Sequence changes in a minibinder against a cryptophyte S1 motif protein

The target was an S1 motif domain-containing protein from Cryptophyceae.

Target sequence: MFFITTLNQNIYISAKHFNPDIKKNLVSTLLGTVEGSNAGPFGNIVIVTEICKKWDKGKLIIGTPSAMFNITFKAITFRSFRGEVFDSIITNLTNVGFFSEAGSLQIFVSKNQIPEDFIYNQKDKVFFNQMSPDEKFSKDSLIRIRIISVKNEKNPNQVIGTLKGSFLGLQRKN

Starting binder sequence: DPREFIEQQAFAAAYEAEEGSADTLQDALRDLFDKRERLLRSTDGDEDREELRREFRRALRRFEEALEEYKRRLRRRR

Modelled complex:
């Protein structure tokens, strides 16, 4: 799920950039520092949408030719929650389950969360349906997964999912 | 690469597409990133800069509307 949230970041600028372009350099440094990074319980910072405060004054750092700016900004963040459903692509399979990805979201599905009709074939590295052998989970399969738990709330893009439920599992790719 | 990361996040846009491939939230995110990048590449003296700002603000509102619609659909499924 995406959120629009207000965040803070300390940005350090070298004195050699104390020129008329310092604002542009500060913005560029902020974006390069925060976009794609983890914002803890807010998940990953996707895109900065607004710098909320005029950055009036940097604080000079004693003993260095640098200034620190505390910047308040708004950003779009992304994290998952229990009960959300994602279309994702299988990346790796083993006999204990598989990993799939939806953007930066990494989903583990244990074999206990795969319908019991499926068994693991070590040679082909797939889970196939014994009752319908054409039905299989393999690398690059598009699957619909429900999130059942977040592995670490400080990095909520690593999650546990299930295929057990209506509307879940293999999705036909046109 | 910032473009590559945005494309990964656009794919992860959790729009529950039970019936198809249309994903207004993904499209809104891609459009928003494109407008932001165009604005960043412009200069203060560029005569198009104010139009680029308006385009960015419109793209942001479109994303916010798409996000609110997605949230409403999630609540109705419960």
């Amino acid at each position: 799920m995406f959120f629009i949230t207000t965040l803070n970041q300390n940005i350090y600028i070298s004195a050699k950039h104390f020129n008329p372009d310092i604002k542009k350099n500060l913005v560029s440094t902020l974006l390069g520092t925060v976009e794609g990074s983890n914002a803890g319980p807010f998940g990953n910072i996707v895109i900065v949408t607004e710098i909320c405060k005029k950055w009036d004054k940097g604080k000079l750092i004693i003993g260095t030719p640098s200034a620190m700016f505390n910047i308040t900004f708004k950003a779009i963040t992304f994290r998952s929650f229990r009960g959300e459903v994602f279309d994702s692509i299988i990346t790796n399979l083993t006999n204990v389950g598989f990993f799939s990805e939806a953007g930066s979201l990494q989903i583990f599905v244990s074999k206990n969360q795969i319908p019991e009709d499926f068994i693991y074939n070590q040679k082909d590295k797939v889970f196939f349906n014994q009752m319908s052998p054409d039905e299989k989970f393999s690398k690059d399969s598009l699957i619909r997964i429900r999130i059942i738990s977040v592995k670490n709330e400080k990095n909520p893009n690593q999650v546990i999912g299930t295929l057990k439920g209506s509307f879940l599992g293999l999705q036909r790719k046109n | 690469d910032p473009r590559e990361f945005i494309e990964q996040q656009a794919f992860a846009a959790a729009y529950e597409a039970e019936e198809g491939s249309a994903d207004t939230l993904q499209d809104a995110l891609r459009d928003l990133f494109d407008k932001r990048e165009r604005l960043l590449r412009s200069t203060d003296g560029d005569e198009d800069r104010e139009e680029l700002r308006r385009e960015f603000r419109r793209a942001l509102r479109r994303f916010e509307e798409a996000l609110e619609e997605y949230k409403r659909r999630l609540r109705r499924r419960r």

Every structure and binding outcome described here was predicted by computation, and none was measured.

Round 1. The changes I6F and L25W placed aromatic rings at two aliphatic positions in the binder. I6, on helix 1, had rested against target V46, and L25, on helix 2, against target F2. The modelled interaction became much weaker, and the starting design remained the current lead. Both new rings met target F2 in a shifted pose, while binder F5 lost target V46. The added bulk may have displaced helix 1, although neither change was tested alone.

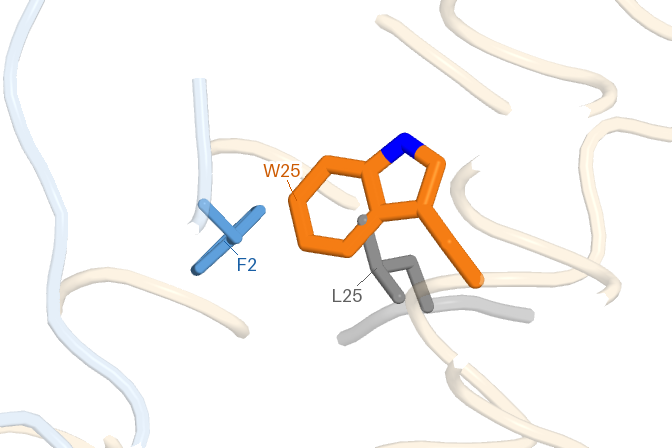
L25W beside target F2, with the old side chain in gray, the new one in orange and the target residue in blue. The close-ups each come from a single predicted structure, whose polar contacts are dashed; some don't hold up in repeat predictions, and the text doesn't count them.

Round 2. E18D shortened an acidic side chain on helix 1 that had no consistent contact with the target. The predicted strength of the interaction was essentially unchanged, and the change was not kept. The aspartate also lacked a stable partner, which probably explained why its shorter reach mattered little.

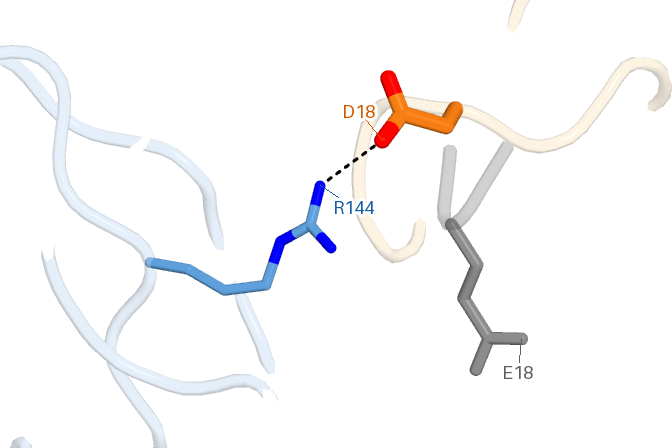
E18D shown with target R144.

Round 3. Q9L and Y15P were introduced together on helix 1. Binder Q9 had lain against target V46 and hydrogen-bonded to target S104, whereas Y15 had made no lasting contact. The pair strengthened the modelled interaction, and this variant became the current lead. The leucine settled against target F2 and F78, and the proline reached target F167. A nonpolar side chain plausibly suited the aromatic surface near position 9 better than an amide, but the proline's new contact could also have contributed.

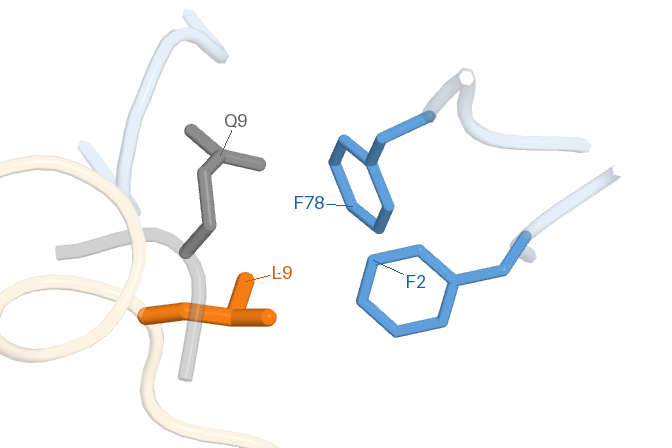
Q9L with target F2 and F78, the old binder superimposed on the new pose.

Round 4. L29F on helix 2 was combined with K71Q on helix 3. The leucine had contacted target F2 and I47, and the lysine target M1. A much weaker modelled interaction resulted, and both changes were discarded. The phenylalanine lay against target V46 and I47, while the glutamine retained target M1 and hydrogen-bonded to the backbone of target F2. Binder I6 gained target F2, but binder L25 and F33 lost target F2 and I47, respectively, suggesting that the larger ring disturbed the seating of helix 2.

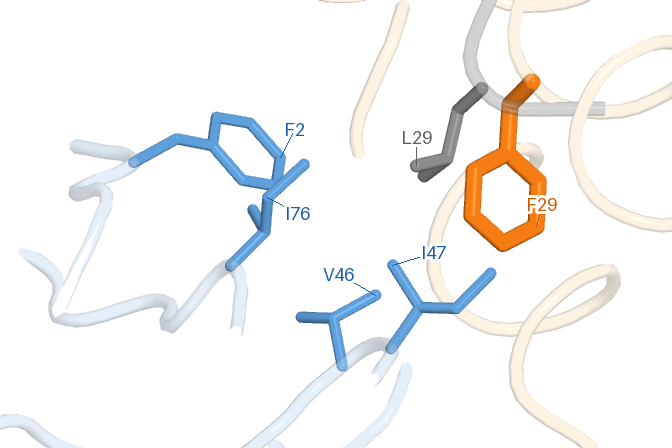
L29F among target F2, V46, I47 and I76.

Round 5. L29W and L32Q replaced two leucines on helix 2, the first nestled against target F2 and I47 and the second only grazing target T49 and I76. The modelled interaction weakened sharply, leaving the current lead in place. The variant could not be positioned reliably on the target, so its contacts were unknown. Crowding at position 29 would be consistent with round 4, although a polar amide at position 32 might also have been costly.

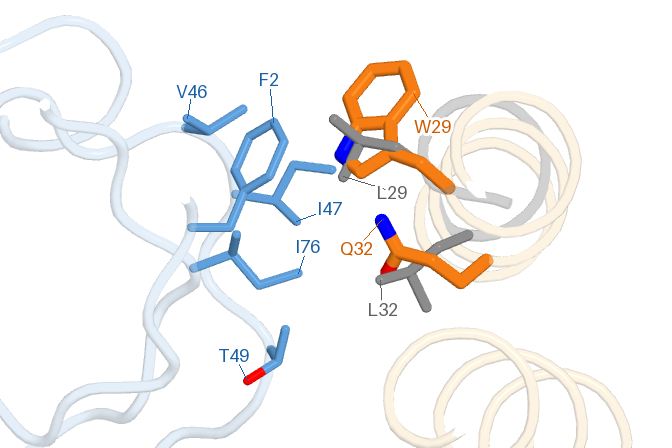
L29W and L32Q overlaid on the earlier design's pose, with target F2, V46, I47, T49 and I76.

Round 6. L40S put a small polar residue on helix 2, where the leucine had lightly brushed target V27 and L31. The interaction was predicted to be weaker, and the leucine was retained. The serine made no persistent contact, though binder L32 gained one with target I47. Even marginal cover of this nonpolar patch may have been useful, or serine may have supported the helix less well.

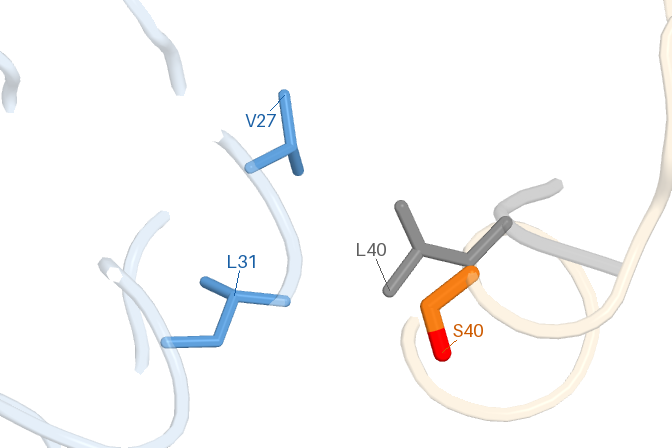
L40S near target V27 and L31.

Round 7. L32W and R36Y introduced aromatic residues one turn apart on helix 2. Binder L32 had only skimmed target T49 and I76. R36 had formed a salt bridge with target E35, leaned on target I47 and hydrogen-bonded to the backbone of target V48. The modelled interaction was far weaker, and neither change was carried forward. No dependable binding pose emerged. Tyrosine could not have preserved the salt bridge and tryptophan may have been too large, but their effects could not be separated.

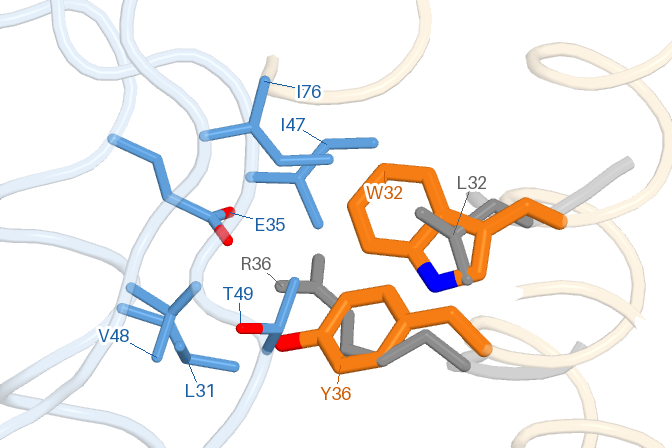
R36Y and L32W placed on the earlier design's pose, with target L31, E35, I47, V48, T49 and I76.

Round 8. P2W replaced the proline at the start of helix 1, which had sat against target E35. This weakened the modelled interaction, so the current lead stood. The tryptophan spread over target G36, N44 and V46, and binder A10, L29 and L32 gained contacts, while binder F5 lost target S104. The contacts did not readily explain the result, although the indole may have intruded on the surface used by binder F5.

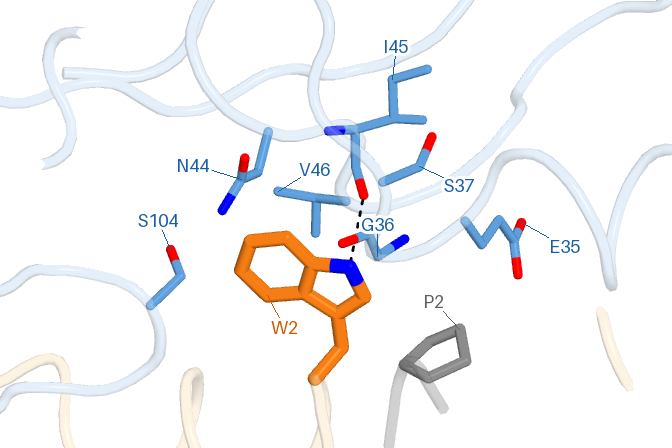
P2W with target E35, G36, S37, N44, I45, V46 and S104.

Round 9. Q8R added a positive charge on helix 1, where the glutamine had made only glancing contact with target G103. The modelled interaction grew stronger, and the change joined Q9L and Y15P in the current lead. The arginine itself still only grazed target G103, but the pose shifted. Binder F5 exchanged target F78 for N44, binder I6 gained target I47, and binder L9 gained target V46. The benefit therefore seemed indirect, perhaps arising from better seating of helix 1.

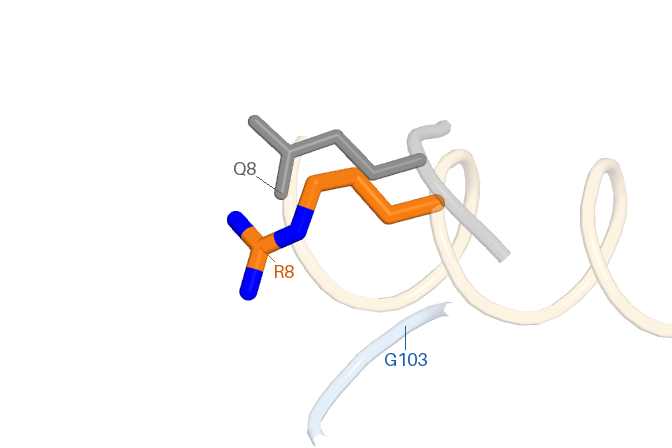
Q8R next to target G103.

Round 10. R8Q restored the glutamine beside target G103, and L9K replaced the leucine that had contacted target F2, V46 and F78. Together they produced a weaker modelled interaction and were dropped. The glutamine lightly touched target E101 and G103, and the lysine only just reached target G103. Binder F5 moved from target N44 to F78 and G103, and binder P15 lost target F86 and D87. A charge probably suited the leucine's hydrophobic site poorly, but undoing Q8R could by itself have accounted for a decline.

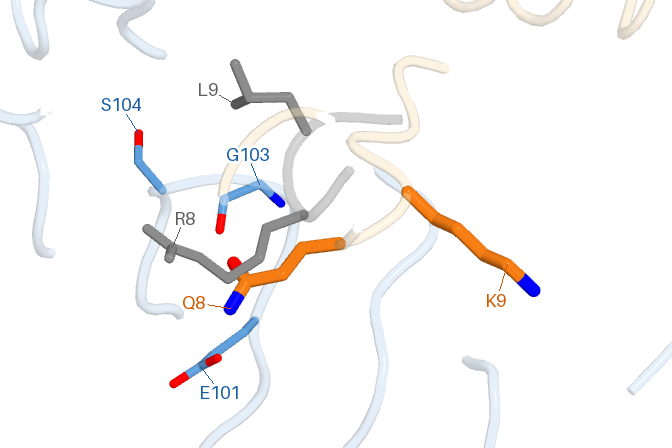
L9K and R8Q with target E101, G103 and S104, the old binder superimposed on the new pose.

Round 11. F5W enlarged a ring on helix 1 that had lain across target G36, N44, V46 and S104. The modelled interaction got weaker, and the phenylalanine stayed. Of those partners, the tryptophan kept only target V46 and S104. Binder P2 and L29 also lost target E35 and I47, respectively, and binder Y70 lost its hydrogen bond to target E84. The larger ring apparently fitted less well, with effects extending to the other helices.

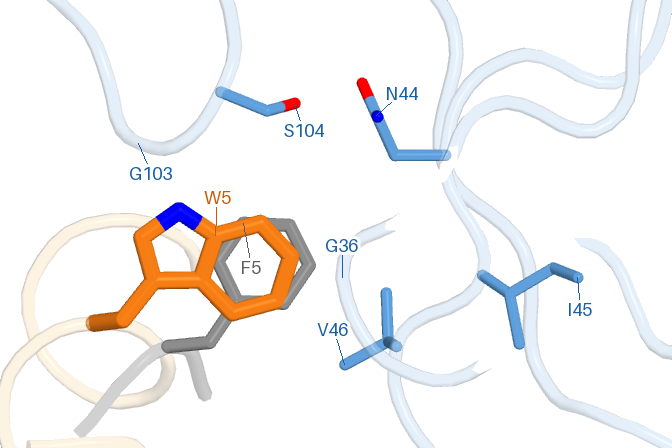
F5W among target G36, N44, I45, V46, G103 and S104.

Round 12. P15D on helix 1 was paired with Y70L on helix 3. In the current lead, the proline had rested on target V85, F86, D87 and R144, and the tyrosine had contacted target M1 and hydrogen-bonded to target E84. The pair weakened the modelled interaction and was not adopted. Neither new residue held a steady contact, and in the shifted pose binder F5, L9 and F11 each lost a partner. Aspartate may have been disfavored near the acidic target D87, while leucine lacked the tyrosine's hydroxyl and reach.

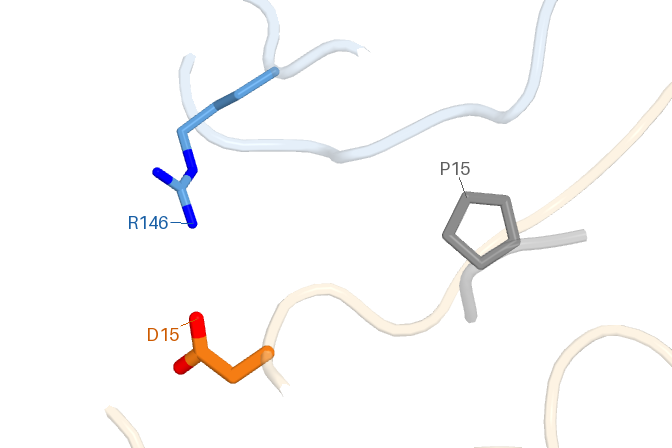
P15D with target R146, the old binder overlaid on the new pose.

Round 13. R36K exchanged one basic residue for another on helix 2, where the arginine had bridged to target E35 and hydrogen-bonded to the backbone of target V48. The modelled interaction became much weaker, and the arginine was kept. The lysine preserved both links and also touched target I47, so its own contacts did not explain the loss. Elsewhere, binder P2 and F5 lost target E35 and N44, respectively, and binder A12 lost its backbone hydrogen bond with target D87. Arginine's broad guanidinium group may have fixed the binder's orientation more precisely.

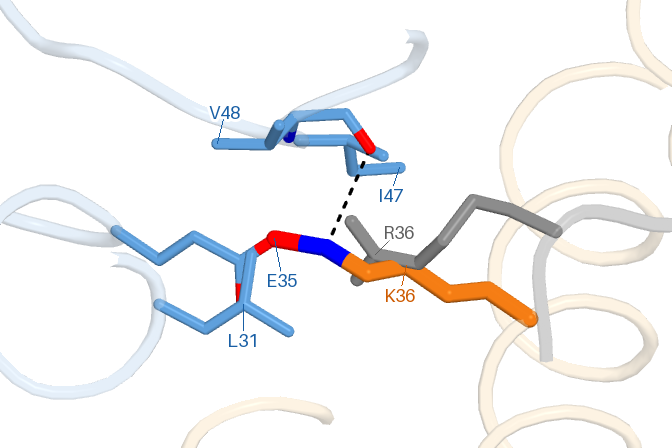
R36K with target L31, E35, I47 and V48.

Round 14. E16Q neutralized a helix 1 residue that had hydrogen-bonded to the backbone of target V85, and F56Y added a hydroxyl to a helix 3 ring resting on target T49. A stronger modelled interaction followed, and both changes entered the current lead. The glutamine kept the bond to target V85, and the tyrosine formed one with the backbone of target T49. Target I47 gained binder L32 as a partner and lost binder I6. The new hydrogen bond, the removal of negative charge near target E84, or both may have helped.

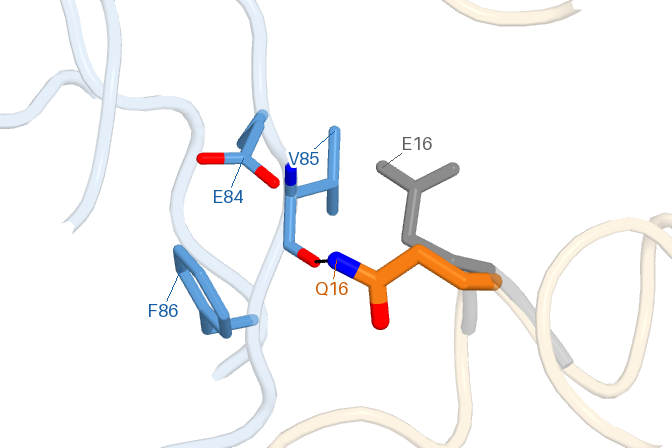
E16Q alongside target E84, V85 and F86.

Round 15. R8E reversed the charge beside target G103, and A12Y enlarged a residue one turn further along helix 1. The alanine had sat against target A102 and shared a backbone-to-backbone hydrogen bond with target D87. The modelled interaction weakened greatly, and the current lead was unchanged. The glutamate still grazed target G103, while the tyrosine contacted target F86, A102 and G103 without the backbone bond. Binder I6 and L9 both lost target V46. The ring probably wedged the helix away, though the charge reversal may have shared responsibility.

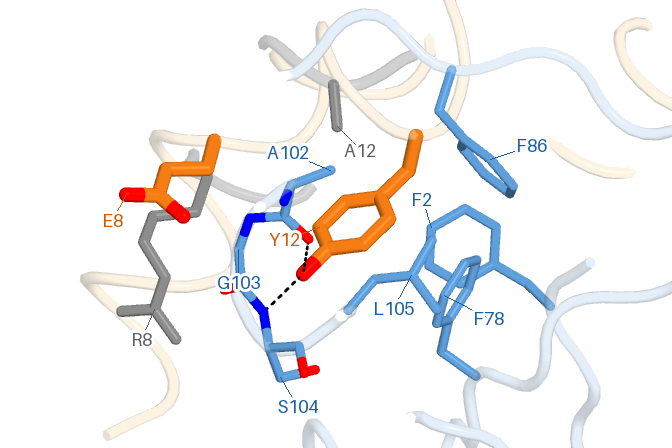
A12Y and R8E with target F2, F78, F86, A102, G103, S104 and L105.

Round 16. R78N altered the binder's last residue, which lay in a loop without any regular target contact. The modelled interaction stayed about as strong, and the change was not retained. The asparagine only brushed target R82, consistent with a position that contributed little to the interface.

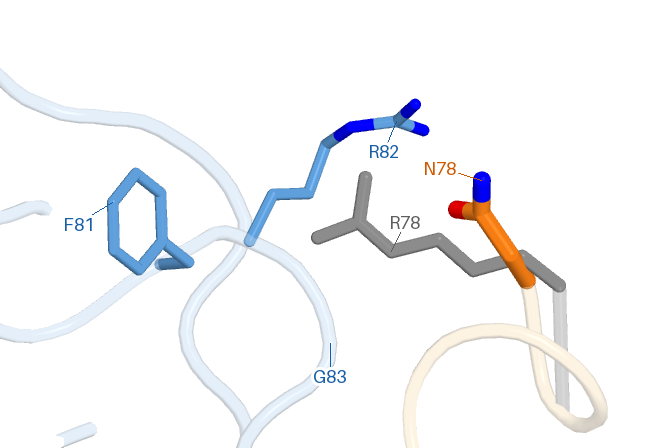
R78N near target F81, R82 and G83.

The best design overall came from round 14 and carried Q8R, Q9L, Y15P, E16Q and F56Y. Its modelled interaction was much stronger than that of the starting design, and its interface was predicted with confidence.

Final binder sequence: DPREFIERLAFAAAPQAEEGSADTLQDALRDLFDKRERLLRSTDGDEDREELRREYRRALRRFEEALEEYKRRLRRRR

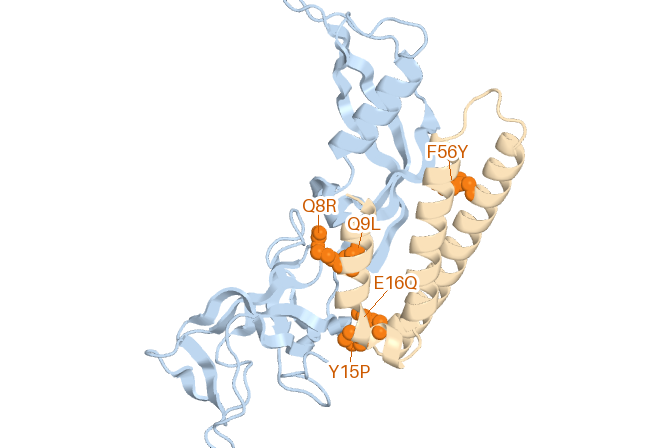
The whole final complex, with the target in pale blue, the binder in pale orange and side chains that differ from the start as orange spheres.

The predictions favored a binder that covered the target's hydrophobic strand residues, particularly F2, V46, I47 and F78, with closely fitting side chains. In the binder, these included phenylalanine at position 5, isoleucine at 6 and leucines at 9, 25, 29 and 32, supported by F33, F63 and L67, which were never varied. Alanine at 12 and proline at 15 lay close to the target strand around D87, and proline at 2 and leucine at 40 were each preferred to the one alternative tried.

Among polar residues, the predictions favored arginine at binder position 36, facing target E35 and the V48 backbone, and arginine at 8 despite its scant direct contact. Glutamine at 16 and tyrosine at 56 were favored as a pair, each hydrogen-bonding to the target backbone, while tyrosine at 70 linked to target E84. The clearest things to avoid were lysine at 36, tryptophan at 2 or 5 and serine at 40. Paired changes also argued, less directly, against aromatic bulk at 6, 12, 25, 29 and 32, lysine at 9 and aspartate at 15.